The target was an HTH AraC/XylS-type domain-containing protein from Actinomycetes, and the sequence used may cover just one domain of it. Its binding site was a mostly helical surface of aromatic and aliphatic side chains, with glutamates and arginines among them.

Target sequence: MLAAALHTSESTLFGRFKQATSMTPMQYLKRLRLGEARHRMVILGESAAQAARTVGYRSASHFSRDYRAVYGAPPATDATRSRTHLRQMAPALTDSGGDQPTSP

Starting design, an 81-residue minibinder: SDAEKRAEVARLKERMRKLMVRFMKLFFIKLELQRMLAAGIGSPRETRRAIKRTKKAMYKTMLKVHDTKGEIDSLEAELAQ

The two are predicted to dock like this:
């Protein structure tokens, strides 16, 4: 599979990508950019404006519209809700911070 | 000149196409690694590490596609005026 993918024509590769993802590469890249922005807001604590700029949006309103279309809520609203959910689950799921014998 | 701008747009479009091909190849590498992890083939720790490296390469390629598209859009806007 890997070797075949490397030697495949561009049109065949595009067709297989669309078959695998139901998207064009440009559509998939948009979702990937929005997913990275969401990770930055929810996990890394960045503001919506900062996350949007990092993934290449020049317009906050354009980012918000695209984000809402994919995630069903405005960026700041979704980030707040998602952080809250992660905190409620965090004692069982997180190992961040590491060596806690010395910290309360 | 407009002729120079059109030539640069053509070069950038070819670069963007090559970047998109690279992205799709990385996607299929990631997919194969994910299948290996699910099937218990190979070391899980090394496979997860390879998936992380592949995802990082995909994100870097995504950023290059975005930058290249921005340059194309800027030049095409100038040509349309």
């Amino acid at each position: 599979m890997l070797a075949a993918a490397l030697h495949t024509s561009e049109s065949t590769l595009f067709g297989r990508f669309k078959q695998a993802t139901s998207m064009t590469p440009m559509q998939y890249l948009k979702r990937l950019r929005l997913g990275e922005a969401r990770h930055r807001m929810v996990i890394l604590g960045e503001s919506a404006a900062q996350a949007a700029r990092t993934v290449g949006y020049r317009s906050a309103s354009h980012f918000s519209r695209d984000y809402r279309a994919v995630y069903g809520a405005p960026p700041a609203t979704d980030a707040t809700r998602s952080r809250t959910h992660l905190r409620q689950m965090a004692p069982a799921l997180t190992d961040s911070g590491g060596d806690q014998p010395t910290s309360p | 000149s407009d002729a120079e701008k059109r030539a640069e747009v053509a070069r950038l479009k070819e670069r963007m196409r090559k970047l998109m091909v690279r992205f799709m190849k990385l996607f299929f590498i990631k997919l194969e690694l994910q299948r290996m992890l699910a099937a218990g083939i190979g070391s899980p720790r090394e496979t997860r590490r390879a998936i992380k490296r592949t995802k990082k390469a995909m994100y870097k390629t995504m950023l290059k596609v975005h930058d290249t598209k921005g340059e194309i859009d800027s030049l095409e806007a100038e040509l349309a005026q």

The binder's first helix laid Phe23, Met24, Phe27 and Phe28 around target Phe17, while its second helix brought Met62 and His66 against target Arg33. All structures and effects described here were predicted by a model, and none was measured experimentally. Each step made two substitutions in the working design, the best binder found up to that point, and was judged against it.

The first step, Lys25Glu with Lys69Arg, left predicted binding about the same and was not kept. Lys25 had rested against target Leu6 and Leu13 and hydrogen-bonded to the Leu6 backbone, whereas glutamate only grazed Leu13. Arg69 kept just a trace of the lysine's contact with target Met26. Neither lysine appeared essential.

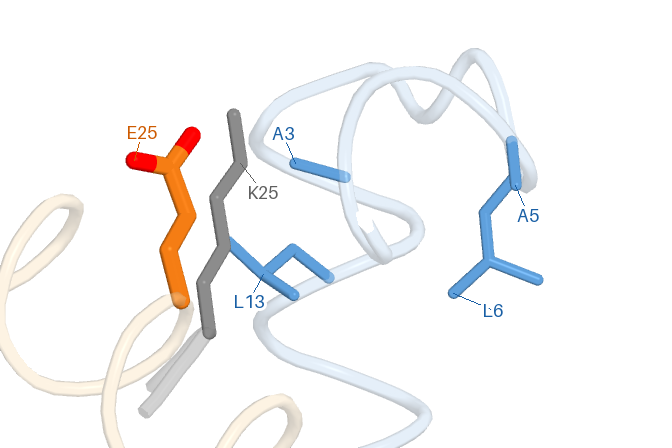
Lys25Glu near target Leu6 and Leu13, with the old side chain in gray, the new one in orange and target residues in blue. Each close-up shows one of several predicted models, with close polar atoms joined by dashes; the description keeps to bonds found in a majority of the models.

Phe28Tyr with Met62Tyr was expected to hurt greatly and was discarded. Phe28 had nestled among target Leu13, Arg16, Phe17 and Ala20, and Met62 against target Leu29, Leu32 and Arg33. The variant could not be placed reliably on the target. A buried hydroxyl at 28 or a bulky ring at 62 might have been responsible.

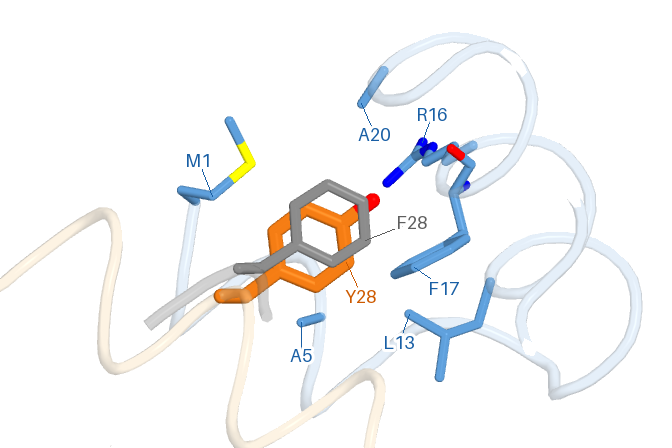
Phe28Tyr beside target Leu13, Arg16, Phe17 and Ala20.

Val21Leu with Phe23Pro made the design far less likely to bind, by the model, and was dropped. Val21 had touched target Glu10, and Phe23 had spanned target Phe17, Tyr28, Leu29 and Leu32. No dependable bound structure emerged. Proline removed a well-packed ring and may also have distorted the helix, although the leucine's share was unknown.

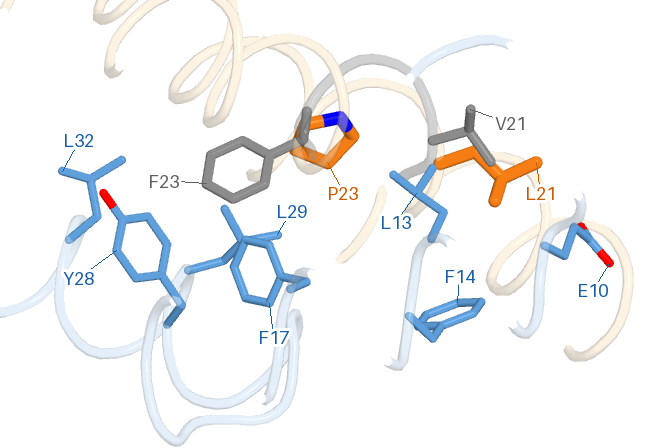
Phe23Pro and Val21Leu with target Glu10, Phe17, Tyr28, Leu29 and Leu32.

With Val21His and Met24Phe, the design was predicted to bind much more weakly, so neither was retained. Beside the contact of Val21 with target Glu10, Met24 had fitted among target Leu13, Phe14, Phe17 and Pro25. The new arrangement was too uncertain to read, but a rigid ring may not have suited the space that flexible methionine filled.

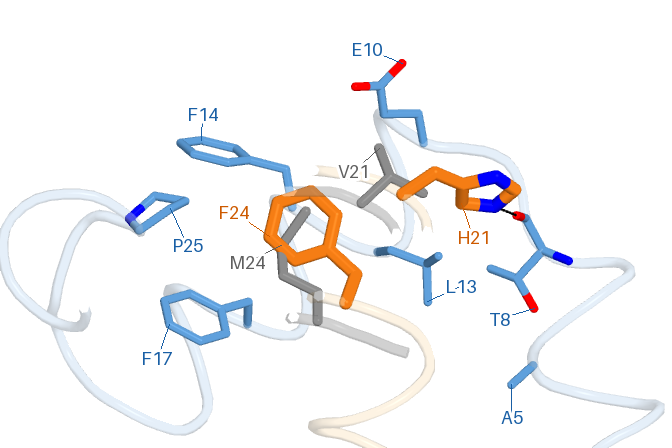
Met24Phe and Val21His with target Glu10, Leu13, Phe14, Phe17 and Pro25.

The next step, Lys25Phe with Tyr59Trp, was computed to be roughly neutral, and the working design stood. Phe25 met target Ala5 instead of Leu6 and Leu13, and Trp59 added target Val55 to the existing contact with Glu36. Meanwhile, binder Met20 lost target Pro25 and binder Met62 lost target Leu32, so gains and losses may have cancelled.

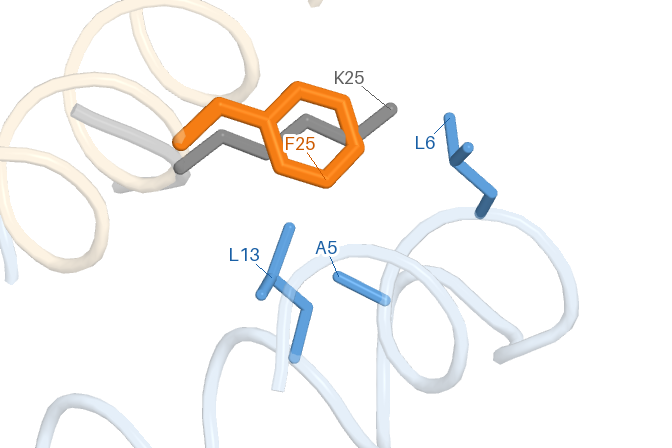
Lys25Phe near target Ala5, Leu6 and Leu13.

Arg17Lys with Phe27Glu was computed to be strongly unfavorable and was rejected. Arg17 had formed a salt bridge with target Glu10, and Phe27 had lain against target Phe17, Thr21 and Tyr28. The model found no trustworthy placement. Since lysine preserved the positive charge, the likelier cause was exchanging a ring for a carboxylate on a largely nonpolar patch.

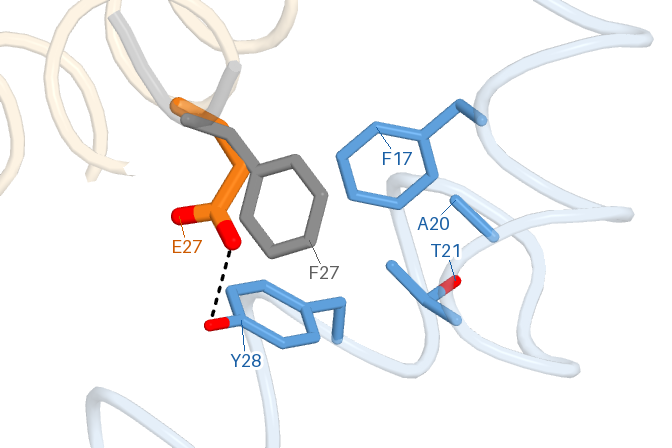
Phe27Glu beside target Phe17, Thr21 and Tyr28.

Arg17Gly with Phe27Gly was expected to give a far weaker binder and was also set aside. The side chains behind the salt bridge and the aromatic packing were both gone, and the binding mode became uncertain. Glycine also tends to destabilize helices, so several effects could have combined.

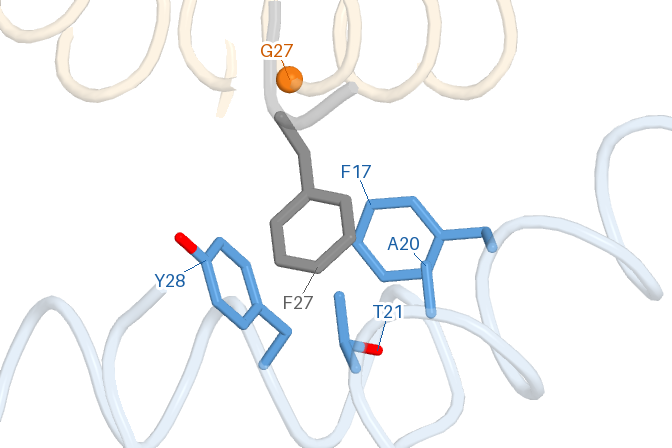
Phe27Gly beside target Phe17, Thr21 and Tyr28.

Val21Ile with Leu63Ile was expected to make little difference and was not adopted. Ile21 stayed on target Glu10 and also reached Phe14, while Ile63 lost the leucine's faint contact with target Thr54. The added nonpolar contact brought no evident net benefit.

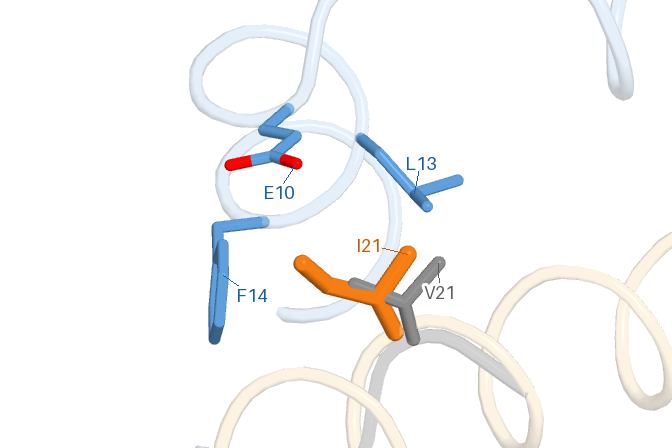
Val21Ile near target Glu10, Leu13 and Phe14.

Phe28Trp with His66Glu was predicted to weaken binding greatly and was discarded. His66 had leaned on target Arg33 and Gly56, hydrogen-bonding to the arginine and to the glycine backbone. Neither new side chain could be located with confidence. Tryptophan may have overfilled the phenylalanine's niche, though the histidine's loss could also have mattered.

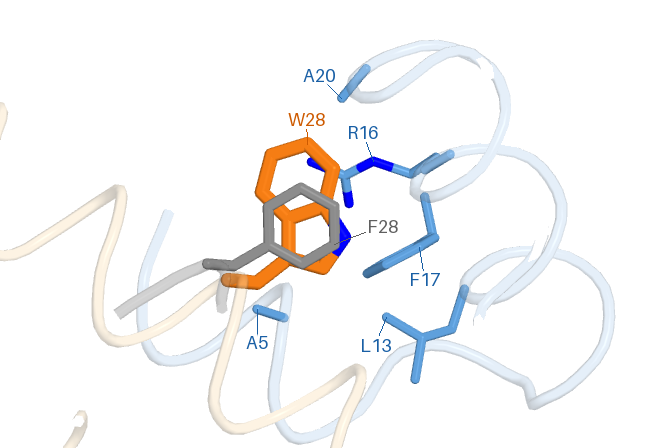
Phe28Trp among target Leu13, Arg16, Phe17 and Ala20.

Phe28Tyr with His66Asn left the design much less likely to bind, by the model, and the starting sequence remained the working design. Asn66 kept a hydrogen bond to target Arg33 and made another to the Val55 backbone. Tyr28 hydrogen-bonded to the backbone of target Arg16 and Phe17 but no longer packed against Phe17 or Ala20. Polar bonds seemed a poor replacement for that nonpolar fit, although the tyrosine was never tried alone.

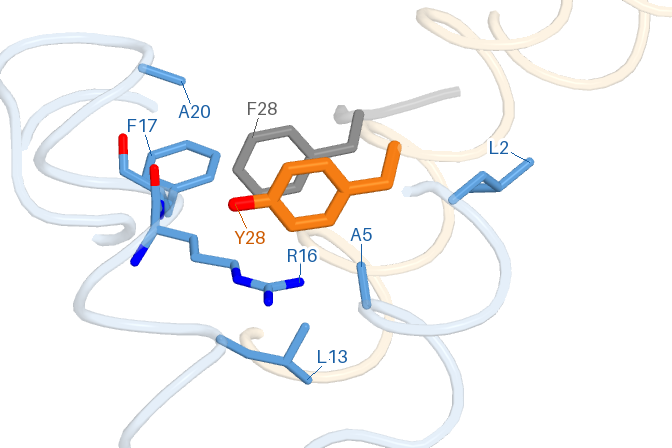
Phe28Tyr with target Leu13, Arg16, Phe17 and Ala20.

His66Phe with Ser74Glu was predicted to bind more tightly and became the working design. Phe66 gave up the histidine's hydrogen bonds and settled against target Met26, Leu29, Lys30 and Arg33; the long hydrocarbon stems of lysine and arginine can support a ring. Glu74 formed a salt bridge with target Arg58, where serine had made no lasting contact. The packing, the charge pair or both could have supplied the gain.

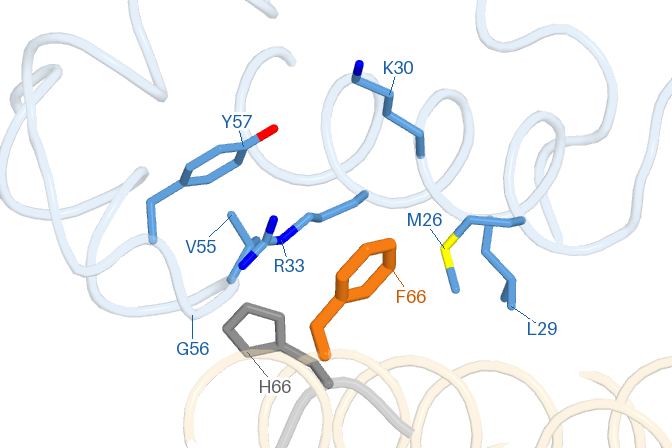
His66Phe beside target Met26, Leu29, Lys30 and Arg33.

Ile29Leu with Phe66Val was expected to hurt and was not kept. Binder Leu29 lost the isoleucine's contact with target Leu2. Val66 touched target Arg33 and Gly56 but no longer reached target Met26, Leu29 or Lys30, which suggested that a small nonpolar side chain could not stand in for the ring.

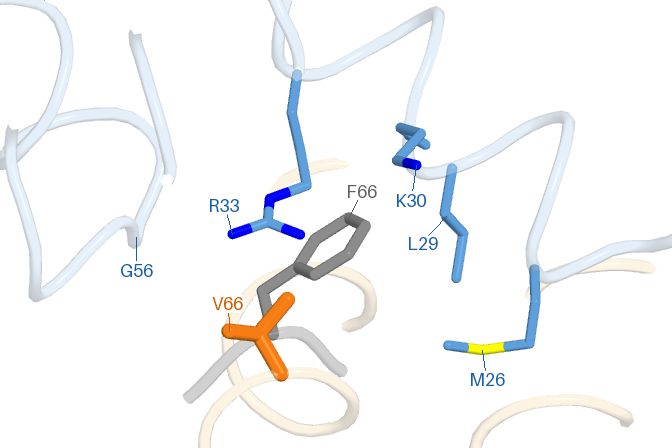
Phe66Val with target Met26, Leu29, Lys30, Arg33 and Gly56.

Val21Pro with Leu63Ile was about as likely to bind as the working design, by the model, and did not replace it. Pro21 still touched target Glu10, while Ile63 only brushed target Val55, against which the leucine had by now settled. Binder Met20 shifted from target Met26 to Leu29, and binder Val65 picked up target Met26. Proline often disrupts helices, and the contacts did not explain its tolerance here.

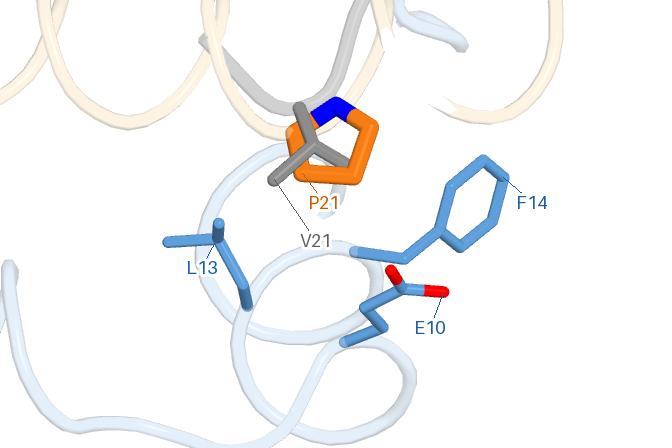
Val21Pro near target Glu10, Leu13 and Phe14.

Phe27Tyr with Gly70His was computed to be about neutral and was left out. Tyr27 preserved the contacts with target Phe17, Thr21 and Tyr28, and His70 leaned on target Arg58, which glycine had scarcely reached. Position 27 apparently had room for a hydroxyl as long as the ring remained.

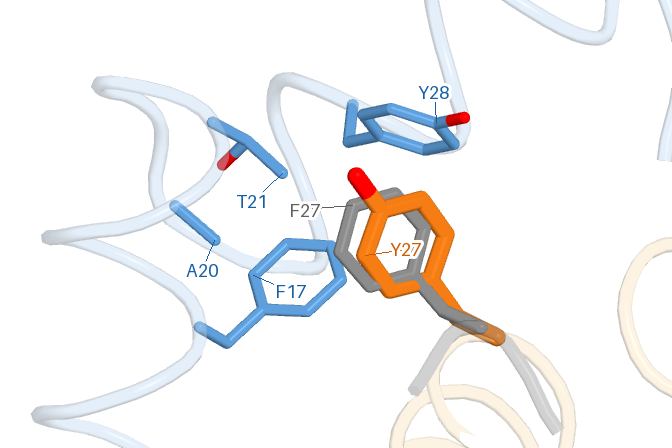
Phe27Tyr beside target Phe17, Thr21 and Tyr28.

Met20Val with Glu71Ser was expected to be a stronger binder, and both substitutions entered the working design. Met20 had lain on target Pro25 and Met26; the shorter, branched valine sat against target Phe14 and Pro25, and binder Val65 gained target Met26. Ser71 lost the glutamate's marginal contact with target Arg58. A snugger nonpolar fit was a plausible cause, but the serine's contribution was not separated from it.

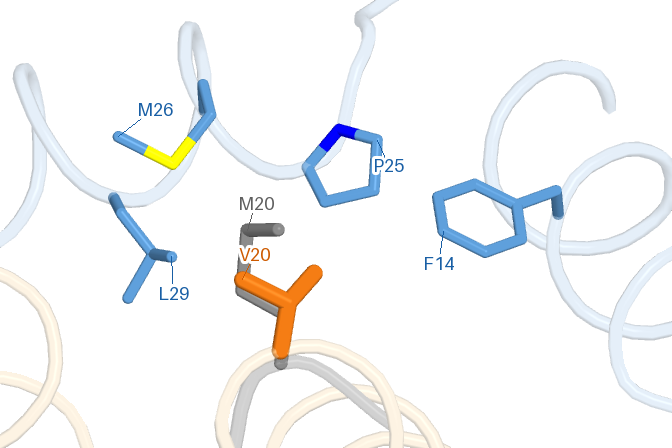
Met20Val with target Phe14, Pro25, Met26 and Leu29.

Val21Pro with Tyr59Phe left predicted binding essentially unchanged and was not carried forward. Proline again held the contact with target Glu10. Phe59 kept target Glu36 and added Val55, while binder Met16 lost its contact with target Met26. The tyrosine's hydroxyl seemed dispensable.

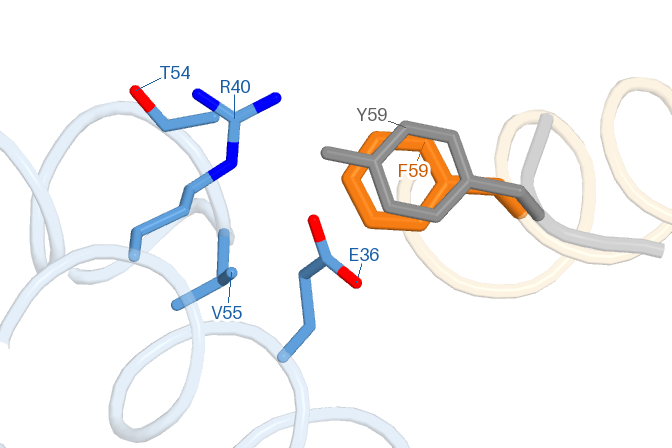
Tyr59Phe near target Glu36, Arg40, Thr54 and Val55.

Met24Val with Leu63Asp was computed to be unfavorable and was rejected. Val24 kept the methionine's partners, but binder Met16, Phe23 and Phe28 lost target Met26, Phe17 and Ala20, respectively, even as binder Val21 and Lys25 gained target Phe14 and Leu6. Asp63 traded packing against target Val55 for a salt bridge with target Arg33, which placed it near the like charge of target Glu36. Repulsion or loosened aromatic packing may have outweighed the new contacts.

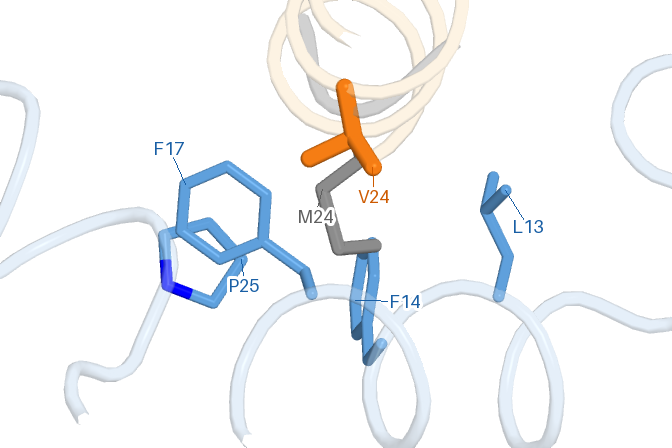
Met24Val among target Leu13, Phe14, Phe17 and Pro25.

The best design overall carried Met20Val, His66Phe, Glu71Ser and Ser74Glu. It was expected to be a far stronger binder than the start, and its interface was modelled with confidence.

Final design: SDAEKRAEVARLKERMRKLVVRFMKLFFIKLELQRMLAAGIGSPRETRRAIKRTKKAMYKTMLKVFDTKGSIDELEAELAQ

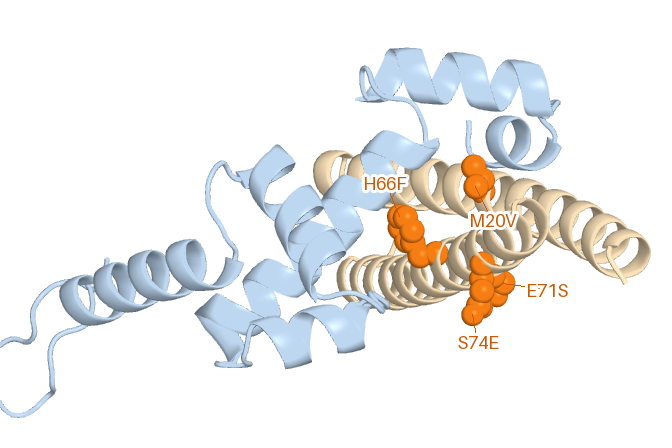
The whole final complex, with the target in pale blue, the binder in pale orange and side chains that differ from the start as orange spheres.

For this target, the predictions favored a broad nonpolar face spread over two binder helices. On the first, that meant phenylalanine at 23 and 28, flexible methionine at 24 and phenylalanine or tyrosine at 27, all around target Phe17, with compact valine at 20 and isoleucine at 29 to either side. On the second, it meant Met62, Val65 and an aromatic Phe66 over target Leu29 and its neighbors. Complementary charges completed the interface, with binder Arg17 facing target Glu10 and binder Glu74 facing target Arg58. Binder positions 25 and 59 were permissive, and 21 accepted isoleucine or proline.

Because the substitutions came in pairs, individual preferences remained inferences. With that caution, the predictions favored avoiding the loss of the rings at binder positions 23, 27 or 66, a larger or more polar ring at 28, added bulk at 62, phenylalanine or valine at 24, and a negative charge at 63 beside target Glu36.